# Side-chain changes in an antibody Fv modelled against an MgtE domain protein

The target was an *Oscillibacter* protein annotated as containing the intracellular domain of the magnesium transporter MgtE.

Target sequence: MDDKTRQTINQLNQDPATVQRLLTSQDGRRLVEMMTQANGGAAMQQAAMSAMRGDSARITQMINQLMQSPEGAALVERINQATQK

Starting Fv: VH: EVQLQESGPSLVKPSQTLSLTCSVTGDVDSIDYWSWIRKFPGNKLEYMGYILRSGKAKYHPSLKSRISITRDTSKNQYYLQLNSVTTEDTATYYCARNGLDYWGQGTSVTVSS VL: DIVLTQSPATLSVTPGDSVSLSCRASQSVYDNLHWYQQKSHESPRLLIKYASELFSGIPSRFSGSGSGTDFTLSINSVETEDFGMYFCQQSNNGPLTFGGGTKLEIK

The site was largely helical, centred on M34–G40 and Q65–R78. Heavy- and light-chain residues carry the prefixes H: and L:, target residues carry none, and numbering is sequential along each chain. All structures and binding effects came from computation rather than experiment. Each variant was compared with its parent, the best design up to that point.

## 1. L:D31→R/L:S91→T

In CDR-L1, L:D31 had no steady contact, while L:S91 in CDR-L3 grazed S69. The variant was predicted to improve binding and became the parent. L:R31 packed on Q37 and formed a backbone-to-backbone hydrogen bond with it, whereas L:T91 still only brushed S69. New hydrogen bonds also joined L:E53 to Q37, and the CDR-L3 backbone to Q65 and Q68. Better seating of the light chain plausibly explained the gain.

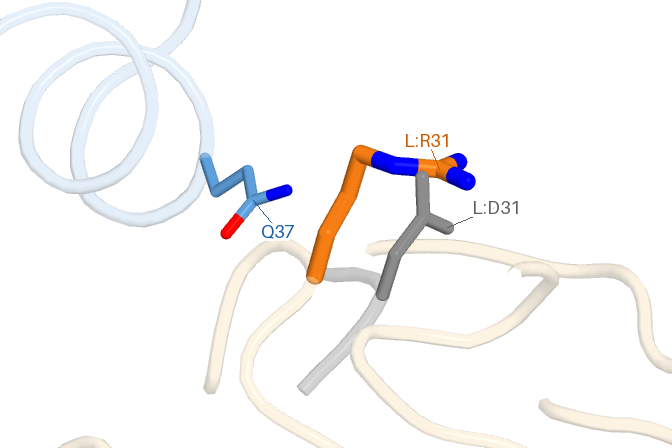
L:D31→R beside Q37, with the old side chain gray, the new one orange and target residues blue. These views use one predicted model apiece and draw its polar contacts as dashes; the text counts only contacts that most of the models share.

## 2. H:N98→G/L:E53→F

H:N98 in CDR-H3 lacked a steady contact. L:E53 in CDR-L2 hydrogen-bonded to Q37 but lay near the like charge of E33. The pair was computed to be favorable and was carried forward. L:F53 packed on Q37, H:G98 remained disengaged, and framework residue L:K49 gained a salt bridge with E71. That bridge may have contributed, although neither change could be credited alone.

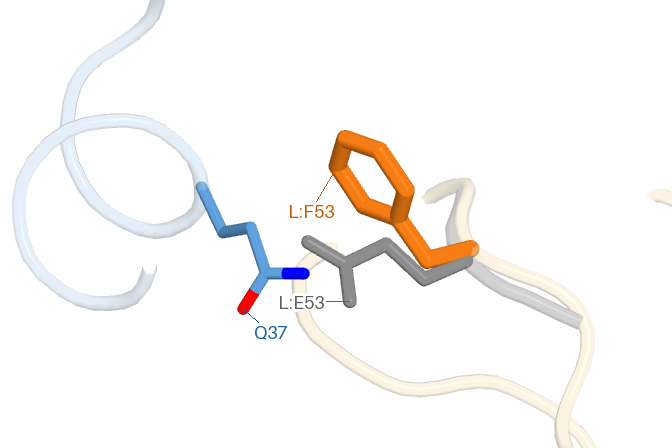
L:E53→F beside Q37, with the earlier binder superposed on the variant's pose.

## 3. L:N92→H/L:L96→V

Within CDR-L3, L:N92 skimmed Q65 and Q68, and L:L96 packed on P70. This variant underperformed in silico. L:H92 packed on Q65 and bonded to it through its own backbone, and L:V96 still reached P70, but H:D32 lost its packing on A74. The shorter valine may have filled its space less well; the contacts gave no clear explanation.

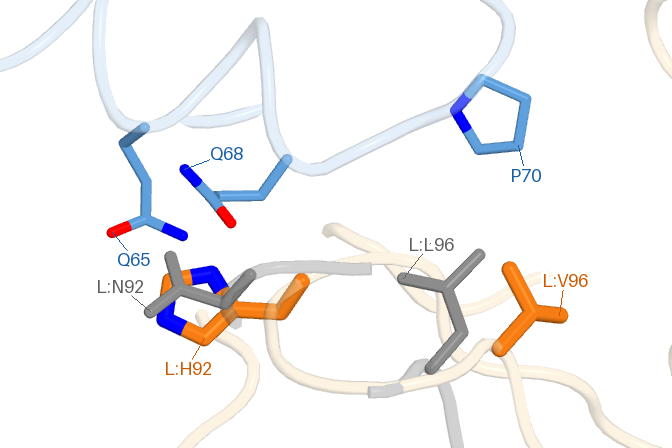
L:N92→H/L:L96→V with Q65, Q68 and P70.

## 4. L:F53→L/L:L96→Y

L:F53 rested on Q37, and L:L96 on P70. Replacing both was predicted to be strongly deleterious. L:L53 kept the Q37 contact, while L:Y96 packed along Q68–P70 and hydrogen-bonded to the backbone of Q68 and S69. These added contacts did not explain the loss, though tyrosine may have been too bulky or polar for this position.

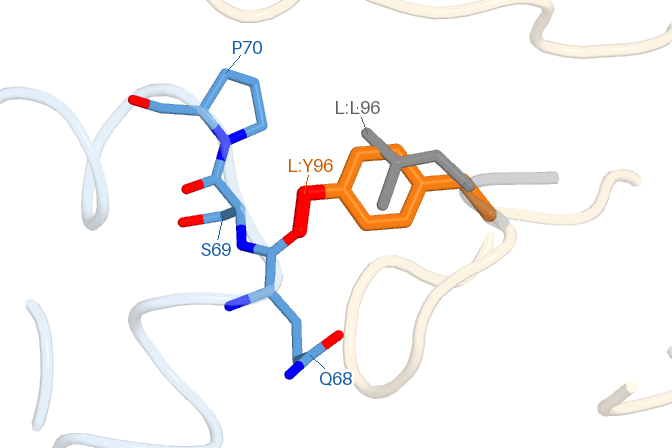
L:L96→Y with Q68, S69 and P70.

## 5. H:Y33→G/L:Y30→N

H:Y33 in CDR-H1 packed on P70 and E71. L:Y30 in CDR-L1 by now touched A38, N39, R58, Q61 and Q65 only lightly. The variant outperformed its parent in silico and replaced it. H:G33 made no steady contact, but L:N30 hydrogen-bonded to N39, H:K58 bonded to Q68, and L:L96 packed on Q68. Removing the large rings may have let the surfaces settle together, with a compact amide suiting N39.

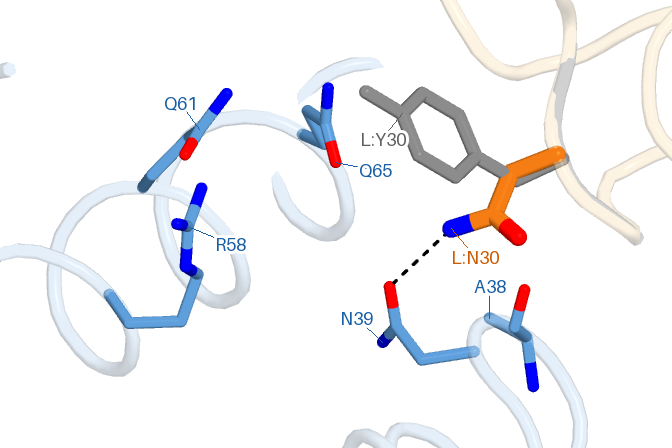
L:Y30→N with A38, N39, R58, Q61 and Q65.

## 6. H:L52→F/H:S54→R

In CDR-H2, H:L52 covered P70, A73 and A74, and H:S54 hydrogen-bonded to E77. These changes were predicted to impair binding severely, so the parent stood. H:F52 kept the alanines but lost P70, and H:R54 reached Q81 instead of pairing with E77. H:K58 and L:L96 both lost Q68. The larger side chains probably fitted poorly against this helix.

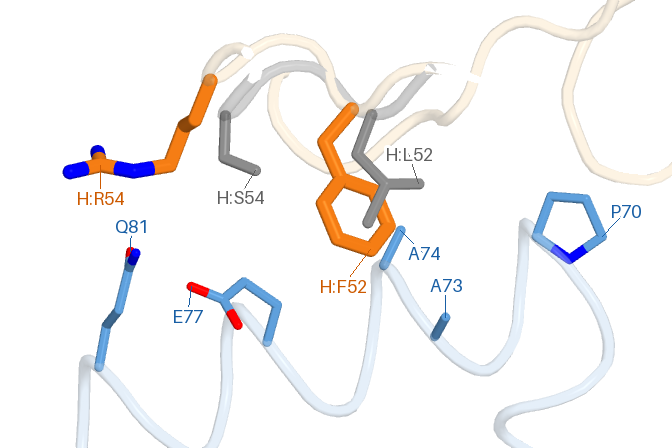
H:L52→F/H:S54→R with P70, A73, A74, E77 and Q81.

## 7. H:Y50→V/H:S54→I

H:Y50 in CDR-H2 lay against P70, and H:S54 supplied its hydroxyl to E77. The result was computed to be unfavorable. H:V50 still packed on P70, but H:I54 could only rest against E77, and H:K58 moved from Q68 to the M67 backbone. Leaving a carboxylate beside a nonpolar group was a plausible cost, as was losing the ring.

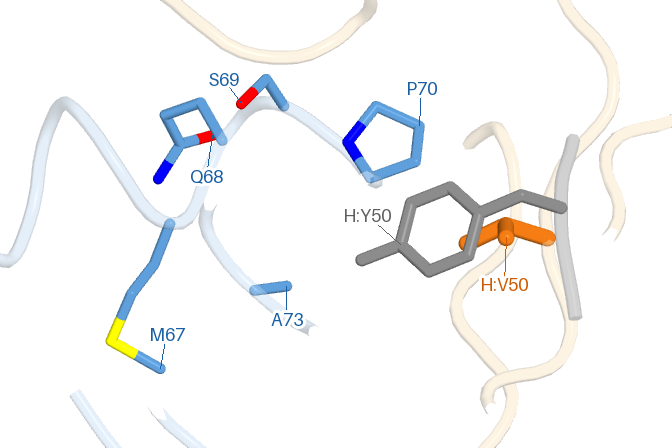
H:Y50→V with M67, Q68, S69, P70 and A73.

## 8. H:G98→R/L:L96→E

H:G98 lay just within reach of P70 and E71, and L:L96 packed on Q68. The combination was computed to be highly unfavorable. The complex could not be modelled reliably, leaving no new contacts to interpret. Burying charged groups near P70 may have been costly, and this was another loss involving L:L96.

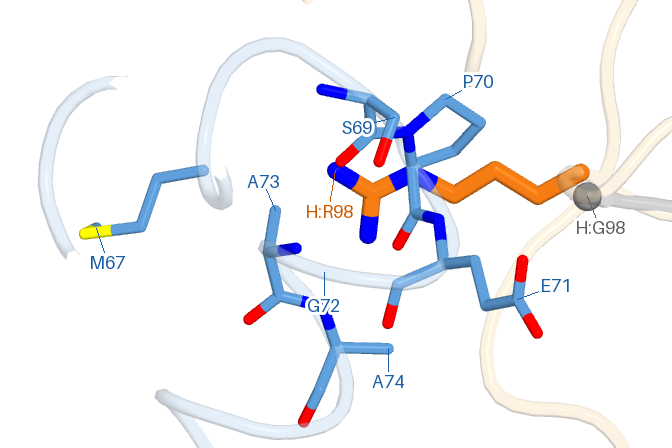
H:G98→R near M67 and S69–A74, with the variant superposed on the earlier design's pose.

## 9. H:D32→Y/L:N93→S

H:D32 in CDR-H1 packed on A74 and formed a salt bridge with R78; L:N93 grazed Q68. The changes were predicted to be neutral and were not kept. H:Y32 only brushed A74, and L:S93 stayed marginal. A new hydrogen bond from H:S30 to R78, with extra CDR-H2 packing, may have offset the lost bridge.

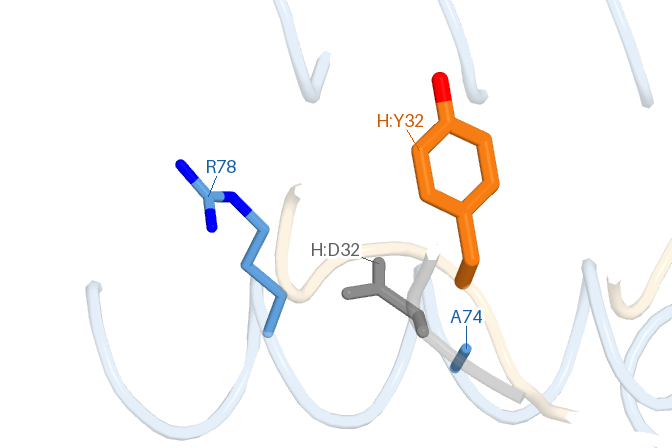
H:D32→Y with A74 and R78.

## 10. L:F53→K/L:N92→K

L:F53 packed on Q37, while L:N92 had little contact with Q65 and Q68. In silico, the double lysine variant merely matched the parent, which was retained. L:K53 largely withdrew from Q37, L:K92 packed on Q65, and L:N32 bonded to the A38 backbone. Gains and losses apparently balanced, suggesting that the ring was dispensable.

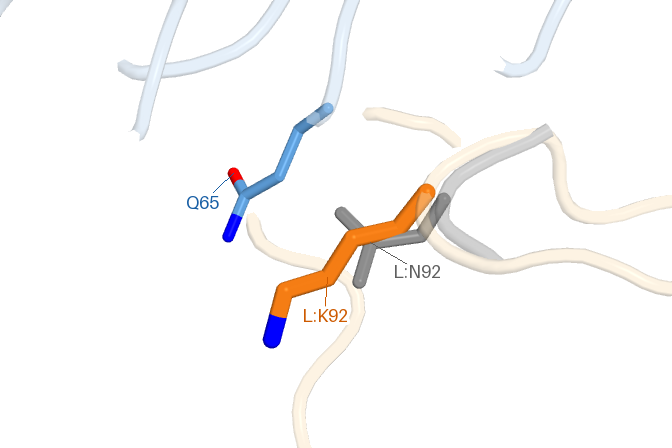
L:N92→K beside Q65.

## 11. H:G98→N/H:G99→T

Both CDR-H3 glycines grazed E71, and H:G98 also P70. Predicted binding was essentially unchanged, and the glycines stayed. H:N98 packed on P70 and H:T99 on E71, but H:K58 and L:L96 released Q68. Modest side chains seemed to fit here, trading one set of contacts for another.

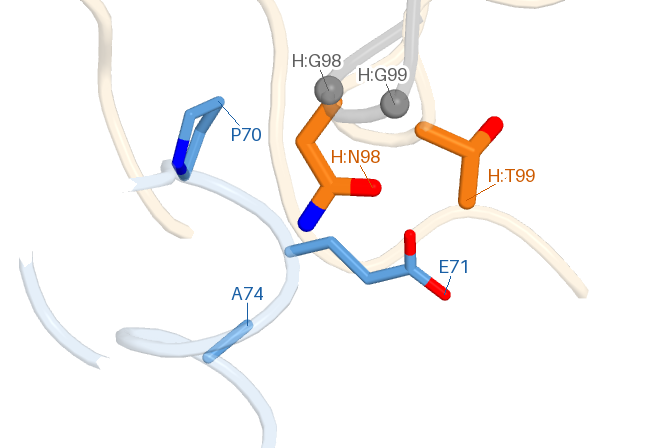
H:G98→N/H:G99→T with P70, E71 and A74.

## 12. H:G98→N/L:N92→V

H:G98 bordered P70 and E71, and L:N92 bordered Q65 and Q68, both loosely. This pairing was predicted to be neutral and was set aside. H:N98 packed on P70 and hydrogen-bonded to its backbone, while L:V92 packed on Q65. The starting asparagine had again returned without evident cost, so H:G98 was probably not essential.

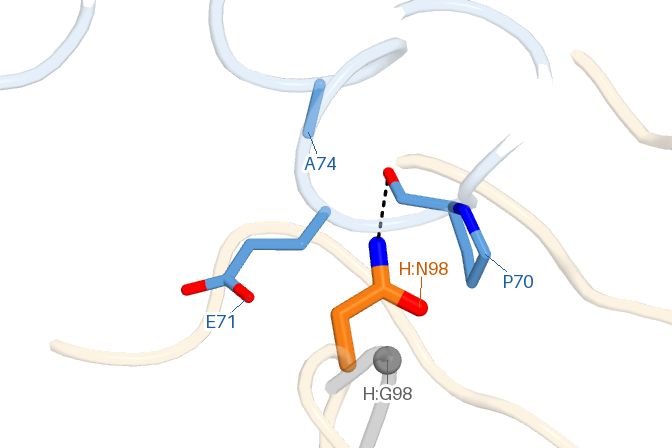
H:G98→N with P70, E71 and A74.

## 13. H:Y50→H/L:N92→S

H:Y50 packed on P70, whereas L:N92 sat at the fringe of Q65 and Q68. The variant performed on a par with the parent in silico and did not replace it. H:H50 preserved the proline contact, as flat rings often do, and both L:S92 and L:N30 hydrogen-bonded to Q65. The apparent tolerance of L:92 pointed toward L:L96→V as the liability in variant 3.

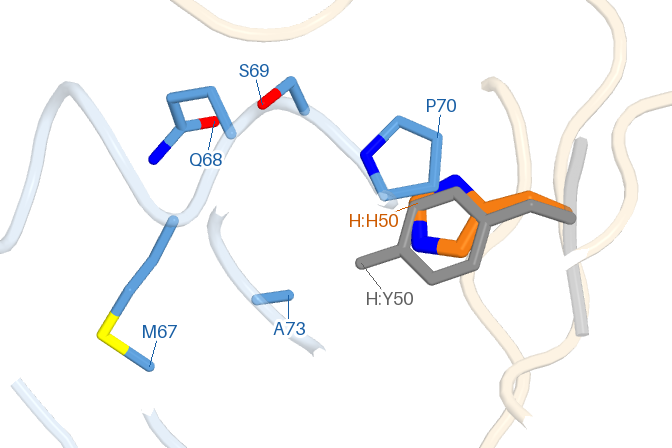
H:Y50→H with M67, Q68, S69, P70 and A73.

## 14. H:D32→Q/L:K49→V

H:D32 packed on A74 and paired with R78, while L:K49 paired with E71. The variant was predicted to impair binding markedly and was discarded. H:Q32 only packed on R78, and L:V49 had no steady contact, so both salt bridges were gone. Because H:D32 had been replaced tolerably in variant 9, suspicion fell on L:K49→V or on the combined loss.

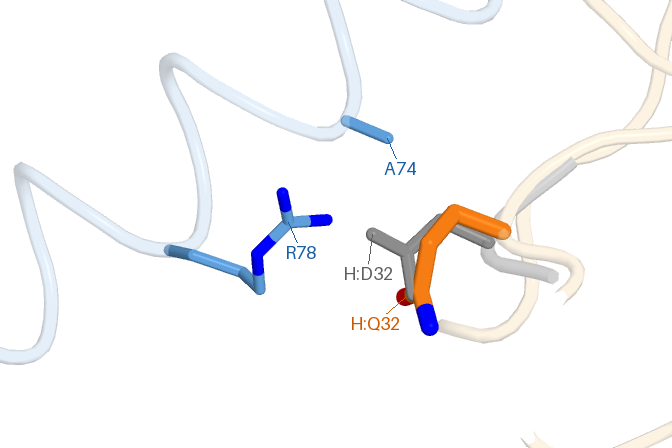
H:D32→Q with A74 and R78.

## 15. L:Y50→A/L:G94→Q

L:Y50 in CDR-L2 covered Q37 and A38, and the L:G94 backbone hydrogen-bonded to Q68. The computed effect was neutral, leaving the parent in place. L:A50 retained only Q37. L:Q94 kept the backbone bond and added a bond to the Q68 main chain, perhaps compensating as H:K58 and L:L96 lost that residue.

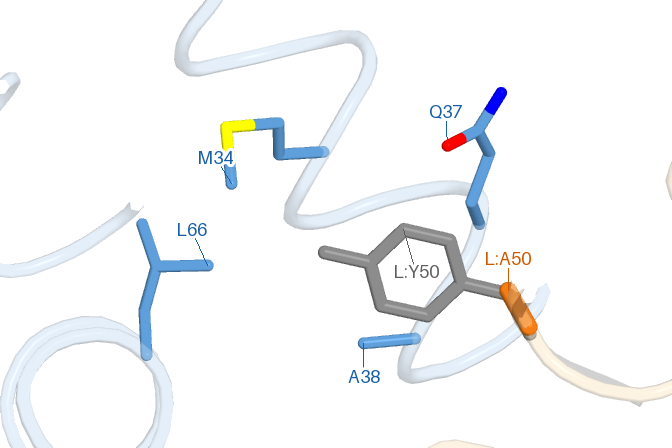
L:Y50→A with M34, Q37, A38 and L66.

## 16. L:R31→K/L:F53→E

L:R31 bonded to the Q37 and A38 backbone and packed on A38 and N39; L:F53 lay on Q37. The changes were predicted to be neutral and were not adopted. L:K31 kept the backbone bond and packing with A38, and L:E53 hydrogen-bonded to Q37, though L:N30 lost N39. Lysine seemed an adequate substitute, and the tolerated return of glutamate argued against charge repulsion alone explaining variant 2.

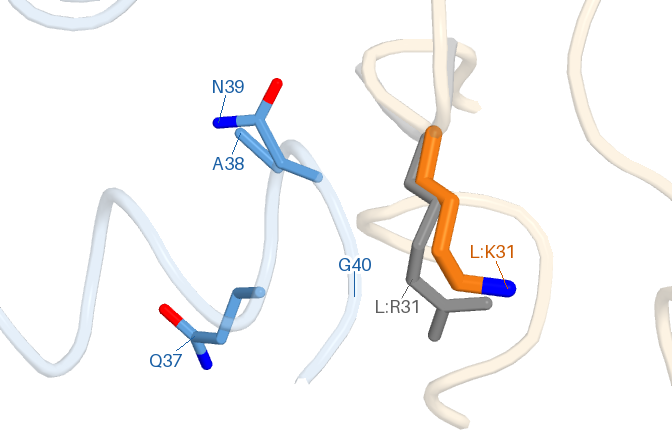
L:R31→K with Q37, A38, N39 and G40.

## The resulting design and what the target favored

Variant 5 was the best overall, with a confidently modelled interface and predicted binding far better than that of the starting Fv. It carried H:Y33→G/H:N98→G/L:Y30→N/L:D31→R/L:S91→T/L:E53→F.

Final Fv: VH: EVQLQESGPSLVKPSQTLSLTCSVTGDVDSIDGWSWIRKFPGNKLEYMGYILRSGKAKYHPSLKSRISITRDTSKNQYYLQLNSVTTEDTATYYCARGGLDYWGQGTSVTVSS VL: DIVLTQSPATLSVTPGDSVSLSCRASQSVNRNLHWYQQKSHESPRLLIKYASFLFSGIPSRFSGSGSGTDFTLSINSVETEDFGMYFCQQTNNGPLTFGGGTKLEIK

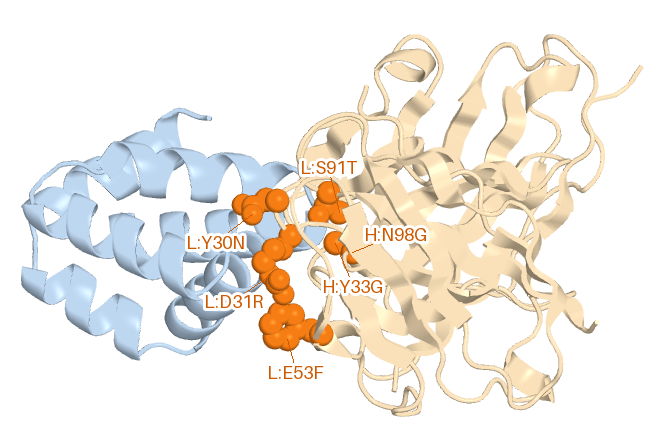
The final complex, with the target pale blue, the binder pale orange and side chains that differ from the start as orange spheres.

Because changes came in pairs, preferences at single positions remained inferences. Along P70–E77, the predictions favored a ring at H:50, leucine at H:52 over P70, A73 and A74, and a small hydrogen-bonding residue at H:54 facing E77. They favored leucine at L:96 beside Q68 and complementary charges, especially L:K49 opposite E71. H:D32 paired with R78, and H:K56, never varied, with D2. At Q37–N39, they favored a compact polar residue at L:30 and a long basic one at L:31, together with glycine at H:33 elsewhere in the interface.

L:53 and L:92 tolerated varied chemistry, and extra contacts alone did not ensure a predicted gain. The predictions argued against replacing L:L96, enlarging H:52 and H:54 together, losing the hydrogen bond to E77, introducing charges at H:98 and L:96 together, or removing the salt bridges to both E71 and R78.